# Side-chain changes in a nanobody against a reactive intermediate/imine deaminase

The target, a reactive intermediate/imine deaminase from the Terrabacteria group: MSAKKTYDGPIAAAGAPYSPVVEANGLVFISGQIPLDPKSRTVVMGDIHEQTKQTLDNLLGALKAAGCGPEDVLKTTIFLTDIGHYGIVNTIYGEVFHTNPPARSAVQVAALPFNVLIEIEAVAVKPD

The starting binder, a nanobody: EVQLVESGGGVVQPGGSLRLSCAASGFSVSDYSMFWYRQAAGIERELIAAISPGGIPNYVDSVKGRFTISRDNSENTMYLQMNSLRAEDTGLYYCARYALERVEGGYHLRDIWGQGTLVTVSS

Predicted structure:
């Protein structure tokens, strides 16, 4: 049994009570990514397309921190404030996850942090 | 070298039609999701239509029923058929694709854009 390891992704937790990336027993859990620009640490202002792109790029950065790529992802959960955005989100998401895609849920929620439109969390497996 | 070149823009009257083309080189249009964007004066660039590698189109509400995205794999070209044009459709129209790019230590989602083609709907 591996000891629990934690990492920062592109967006550091900065003392907040969560870990961006948690690893144990070959599994990797990635906290929900939001469309925060890692350089400026501000929300990307824009429509669902701009926000989806930034969120996916932050997810890729978090995967990188654990030594994983998109091919190692087992499950994603997509949180949307408007399920009507599903088709656009799905088209952009497919650029990252089109080959042997992970299991997925996509759900509408009442609100997300900082009034963003989208948040994506993931579970991955370490490559052997 | 990956390139996207838009053409087919011009001046039309309200209610008119135009067909835009996006000629691709350096990759096959059937292998990637592709996108049409527009940028009106004073407004940030907005997505208007997308087509998946499987050929499934998606549209924003403002163009549904008026615009049709398609592609011709033998010509390696994506199209945007624009009907029932309105003054608010005036703008610079870009085609784009994303590419999942391997970079040092990981992956990055890269944008690739054409130069744009101007559509003017005169009132």
């Amino acid at each position: 049994m591996s000891a629990k390891k934690t990492y920062d992704g592109p967006i550091a937790a900065a003392g907040a009570p969560y870990s961006p990336v948690v690893e144990a027993n070959g599994l990797v859990f990635i906290s929900g990514q939001i469309p925060l620009d890692p350089k400026s640490r501000t929300v990307v202002m824009g429509d669902i397309h701009e926000q989806t792109k930034q969120t996916l790029d932050n997810l890729l950065g978090a995967l990188k921190a654990a030594g994983c790529g998109p091919e190692d992802v087992l499950k994603t959960t997509i949180f949307l404030t408007d399920i009507g955005h599903y088709g656009i989100v799905n088209t952009i998401y497919g650029e990252v996850f089109h080959t042997n895609p992970p299991a997925r849920s996509a759900v509408q929620v009442a609100a997300l942090p900082f009034n963003v439109l989208i948040e994506i969390e993931a579970v991955a497996v370490k490559p052997d | 070298e990956v390139q996207l070149v838009e053409s087919g823009g011009g001046v039309v009257q309200p209610g008119g039609s135009l067909r835009l083309s996006c000629a691709a080189s350096g990759f096959s249009v059937s292998d990637y999701s592709m996108f049409w964007y527009r940028q009106a004066a004073g407004i940030e660039r907005e997505l208007i239509a997308a087509i998946s590698p499987g050929g499934i189109p998606n549209y924003v509400d403002s163009v549904k029923g008026r615009f049709t995205i398609s592609r011709d794999n033998s010509e390696n070209t994506m199209y945007l058929q624009m009907n029932s044009l309105r003054a608010e459709d005036t703008g610079l129209y870009y085609c784009a694709r994303y590419a999942l790019e391997r970079v040092e230590g990981g992956y990055h989602l890269r944008d690739i854009w054409g130069q744009g083609t101007l559509v003017t709907v005169s009132s």

The site is mostly helical. The target offers nonpolar side chains, including Leu60, Pro70, Ile88, Ile92 and Val96, among polar ones such as His49, Lys53, Asp57, Lys64, Thr91 and Glu95. The binder meets them with its three variable loops (CDR1 to CDR3) and part of its framework. Numbering is sequential along each chain and follows no antibody scheme.

All structures and shifts in binding described here are computed, and none is confirmed by measurement. Each variant is built on the working design, the best so far, and compared with it.

## Pro53Arg

The Pro53Arg variant is predicted to be strongly beneficial. Proline at this CDR2 position has no stable contact, whereas arginine forms a salt bridge with target Glu95 and rests against target His98. A long, positive side chain reaching an acid plausibly explains the gain, even though binder Asp111 loses its salt bridge to target Lys53. The change is carried forward.

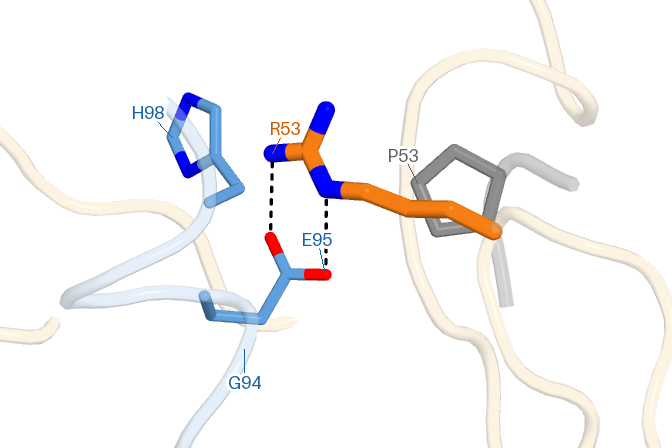
Pro53Arg beside target Gly94, Glu95 and His98, with the old side chain gray, the new one orange and target residues blue. Only one of the repeated predictions is pictured each time, with dashes for its possible hydrogen bonds; some don't hold up in repeat predictions, and the text doesn't count them.

## Arg53Lys

The binder is altered by Arg53Lys, and its predicted grip loosens. Lysine keeps the charge but only grazes target Gly94, Glu95 and His98. Arginine's longer reach and broad, flat tip probably matter too, and it stays.

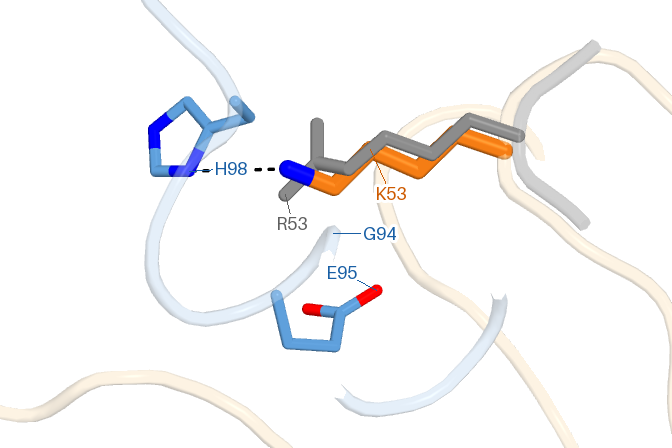
Arg53Lys beside target Gly94, Glu95 and His98.

## Ser52Leu

With Ser52Leu in place, the binder is predicted to fall far short of the working design. This CDR2 serine only brushes target Thr91, while leucine presses against it, and binder Arg53 gains a hydrogen bond to target His98. These added contacts do not explain the loss, though leucine may be too bulky here. Serine is kept.

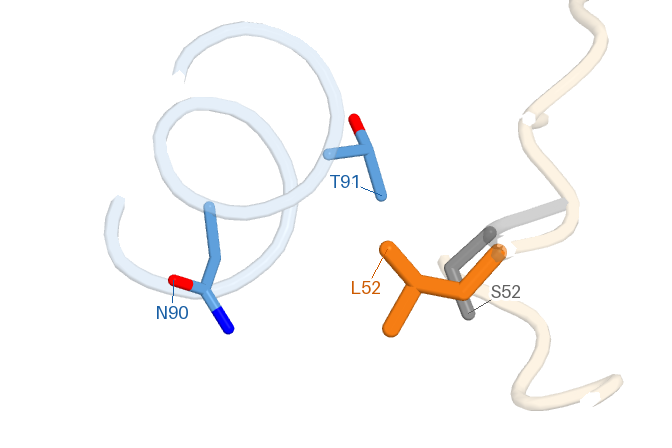
Ser52Leu beside target Asn90 and Thr91.

## Arg53Tyr

Modelled binding under Arg53Tyr is impaired. Tyrosine still lies against target His98, but its neutral ring cannot replace the salt bridge to target Glu95. Together with the lysine result, this suggests that the position needs both charge and shape. Arginine remains.

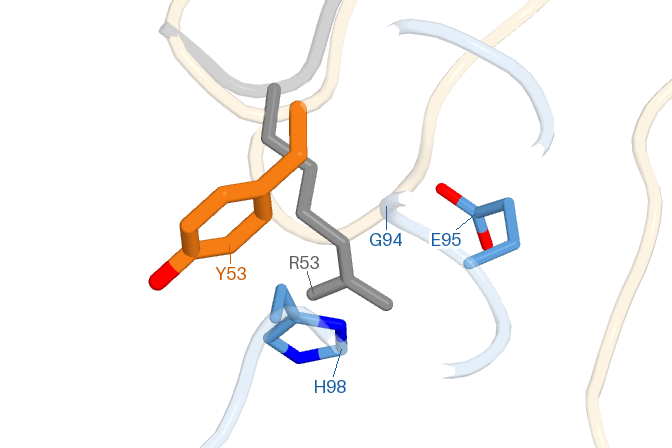
Arg53Tyr beside target Gly94, Glu95 and His98.

## Tyr107Pro and Leu109Ile

The variant pairing Tyr107Pro with Leu109Ile, both in CDR3, is computed to be detrimental. Tyrosine spans target Leu60, Gly69 and Pro70, while proline reaches only Pro70. Isoleucine retains leucine's packing on target Lys53, Leu56 and Val96 and its backbone hydrogen bond to Asp57. The lost ring is a plausible cause, but the changes are not tested separately. Neither is kept.

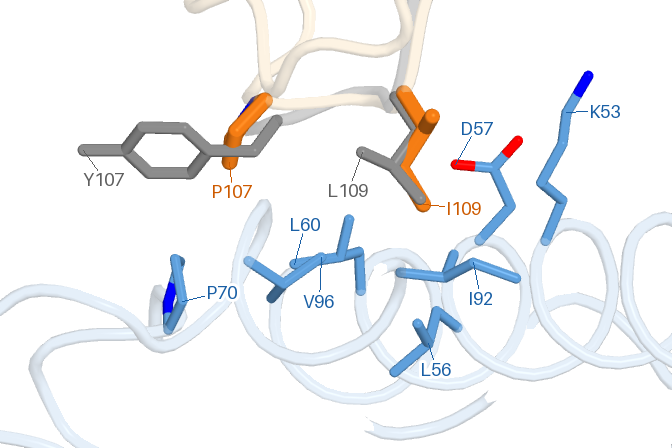
Tyr107Pro and Leu109Ile among target Lys53, Leu56, Asp57, Leu60, Pro70 and Val96.

## Tyr98Phe

Altering the binder by Tyr98Phe leaves its predicted grip about as it was. Without its hydroxyl, this CDR3 ring trades contact with target Lys53 and Ile92 for His49, and binder Asp111 regains its salt bridge. The hydroxyl seems dispensable, but removing it brings no clear gain, so the working design is unchanged.

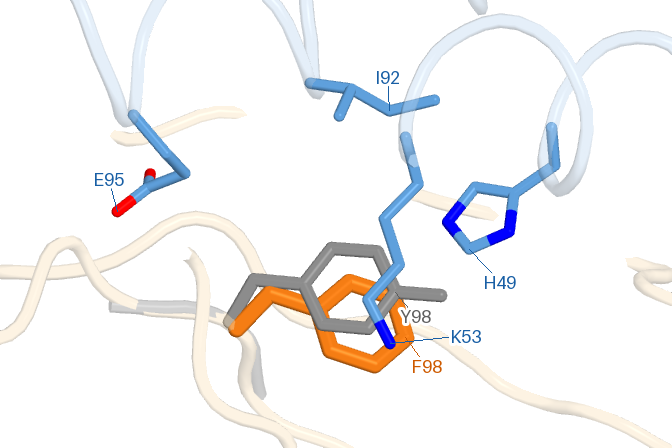
Tyr98Phe among target His49, Lys53, Ile92 and Glu95.

## Ser33His

With Ser33His in place, the binder is expected to bind far less well than the working design. This CDR1 serine hydrogen-bonds to target Glu95 and the backbone of Thr91. Histidine may not fit so close to the helix, but the variant cannot be positioned reliably, so its contacts are unknown. The change is dropped.

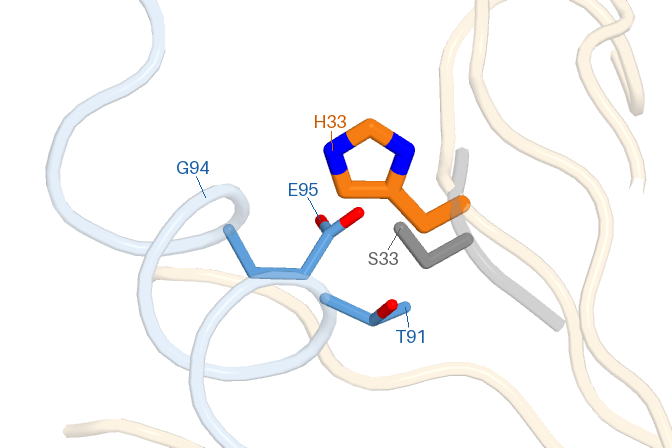
Ser33His beside target Thr91, Gly94 and Glu95.

## Phe35Tyr

Predicted binding under Phe35Tyr is roughly preserved. The CDR1 ring stays on target Thr91 and exchanges Ile92 for His49. The partly polar surroundings seem to tolerate a hydroxyl without rewarding it, and phenylalanine is retained.

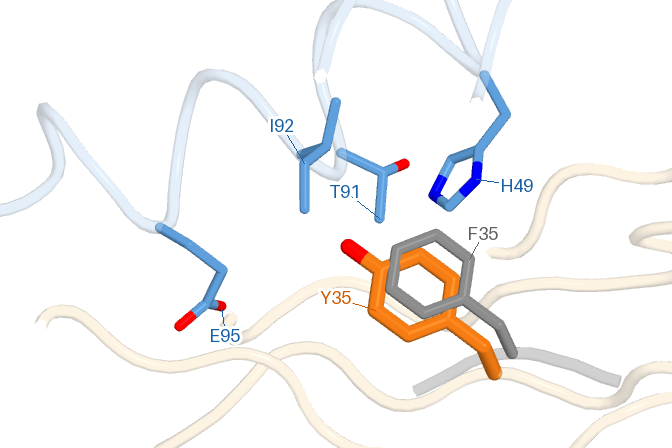
Phe35Tyr among target His49, Thr91, Ile92 and Glu95.

## Ser33Ala and Glu104Gln

For the variant combining Ser33Ala and Glu104Gln, the computed verdict is beneficial. Alanine gives up serine's side-chain hydrogen bonds but keeps the packing and backbone hydrogen bond with target Glu95. In CDR3, glutamine only skims target Lys64, to which glutamate makes a backbone hydrogen bond. Elsewhere, binder Tyr98 gains contact with target Glu95, and binder Asp111 pairs again with target Lys53.

Set beside histidine, alanine suggests that small size matters more than a hydroxyl at position 33. Neither change can be credited alone, and both are carried forward.

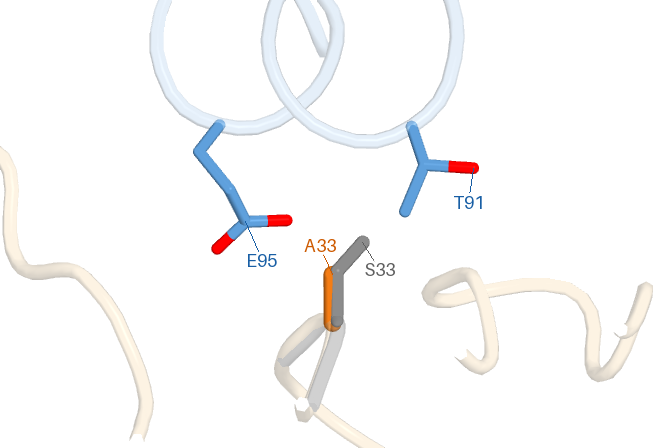
Ser33Ala beside target Thr91 and Glu95.

## Arg53Gln and His108Lys

The binder is altered by Arg53Gln and His108Lys, which loosens its modelled grip. Glutamine touches target His98 but cannot form the salt bridge to Glu95. In CDR3, lysine loses histidine's hydrogen bond to target Asp57 and scarcely reaches that acid, despite their opposite charges. Either loss could contribute, and both changes are set aside.

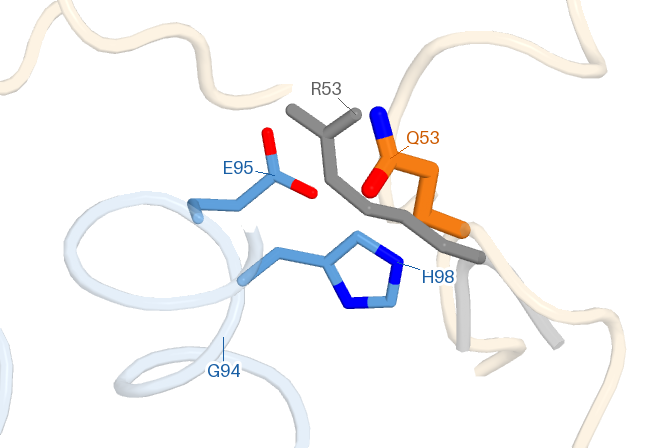
Arg53Gln beside target Gly94, Glu95 and His98.

## Leu100Tyr and Tyr107Thr

With Leu100Tyr and Tyr107Thr in place, the binder is predicted to underperform the working design by a wide margin. Position 100 keeps target Leu60 but trades Val96 for Pro70. Threonine merely grazes target Leu60, where tyrosine covers Leu60, Gly69 and Pro70. Binder His108 also loses its hydrogen bond to target Asp57.

New polar contacts, including a salt bridge from binder Arg102 to target Glu71, apparently cannot offset the disturbed CDR3 packing. Neither change is kept.

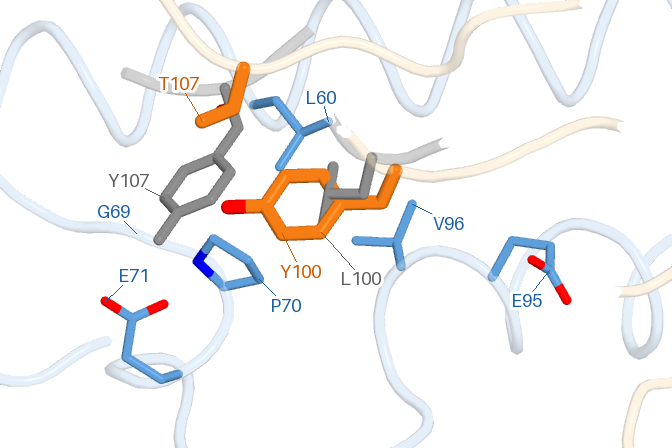
Leu100Tyr and Tyr107Thr among target Leu60, Gly69, Pro70, Glu71 and Val96.

## Tyr98Leu

Computed binding under Tyr98Leu is improved. Leucine touches the same target residues as tyrosine: Lys53, Ile92 and Glu95. Binder Leu109 now settles against target Lys53 and Leu56, and binder Ser52 against target Thr91, although some packing elsewhere is lost. Since phenylalanine gives no gain in an earlier design, leucine's smaller, branched shape may be what lets the surfaces fit better. It joins the working design.

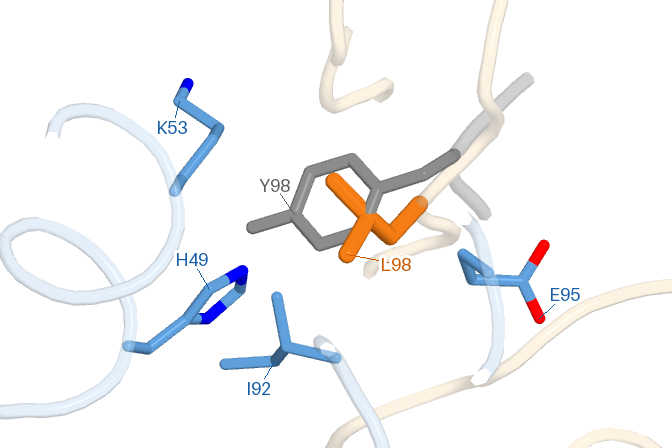
Tyr98Leu among target His49, Lys53, Ile92 and Glu95.

## Asn58Thr

The Asn58Thr variant is predicted to be largely inconsequential. Both CDR2 side chains lie against target Gly87 and Ile88, but threonine lacks asparagine's hydrogen bond to the Gly87 backbone. That bond seems to add little, perhaps because water can replace it. Asparagine stays.

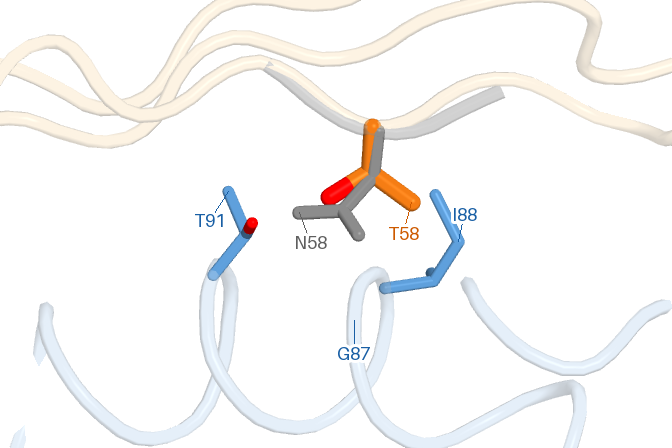
Asn58Thr beside target Gly87, Ile88 and Thr91.

## Arg53Lys and Leu100Arg

Altering the binder by Arg53Lys and Leu100Arg greatly loosens its predicted grip. This time lysine keeps the salt bridge to target Glu95, though it loses arginine's hydrogen bond to target His98. Binder Arg100 gives up leucine's packing on target Val96, and binder Tyr107 comes away from target Leu60 and Pro70.

Arg53Lys alone costs less in an earlier design, which suggests that a charge on this nonpolar patch adds to the damage. Both changes are dropped.

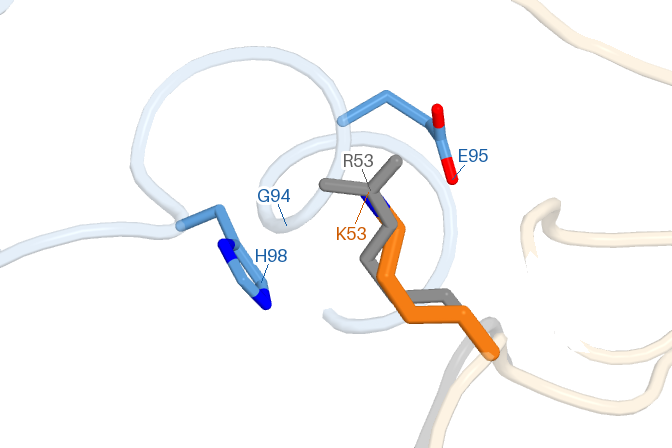
Arg53Lys beside target Gly94, Glu95 and His98.

## Gly106Glu

With Gly106Glu in place, the binder is expected to roughly match the working design. This CDR3 glycine hardly meets target Lys64, while glutamate lies against it without forming a salt bridge. Binder Gln104 loses the backbone hydrogen bond it now makes to that lysine, so the effects may cancel. Glycine is retained.

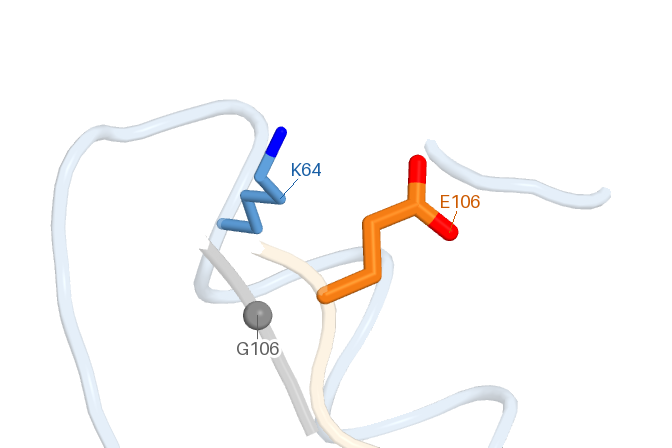
Gly106Glu beside target Lys64.

## The best design

The best design carries Ser33Ala, Pro53Arg, Tyr98Leu and Glu104Gln. Its interface is modelled with confidence, and it is predicted to bind far better than the start.

Its sequence: EVQLVESGGGVVQPGGSLRLSCAASGFSVSDYAMFWYRQAAGIERELIAAISRGGIPNYVDSVKGRFTISRDNSENTMYLQMNSLRAEDTGLYYCARLALERVQGGYHLRDIWGQGTLVTVSS

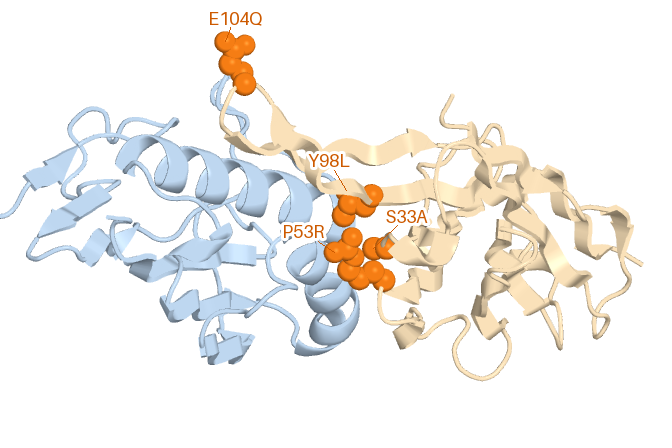
The whole final complex, with the target pale blue, the binder pale orange and side chains that differ from the start as orange spheres.

## What this target wants from a binder

The predictions favor arginine at binder position 53, where it engages both target Glu95 and His98. They favor small residues at binder positions 33 and 52, close to the target helix bearing Thr91. In CDR3, they favor leucine at 98 and designs that keep Leu100, Tyr107 and Leu109 over the target's Leu56, Leu60, Pro70 and Val96, with binder His108 bonded to target Asp57. Binder positions 35, 58 and 106 tolerate the substitutions tried.

The predictions argue against bulk at 33 or 52, replacing the arginine at 53, and trading CDR3's nonpolar packing for charged or polar contacts.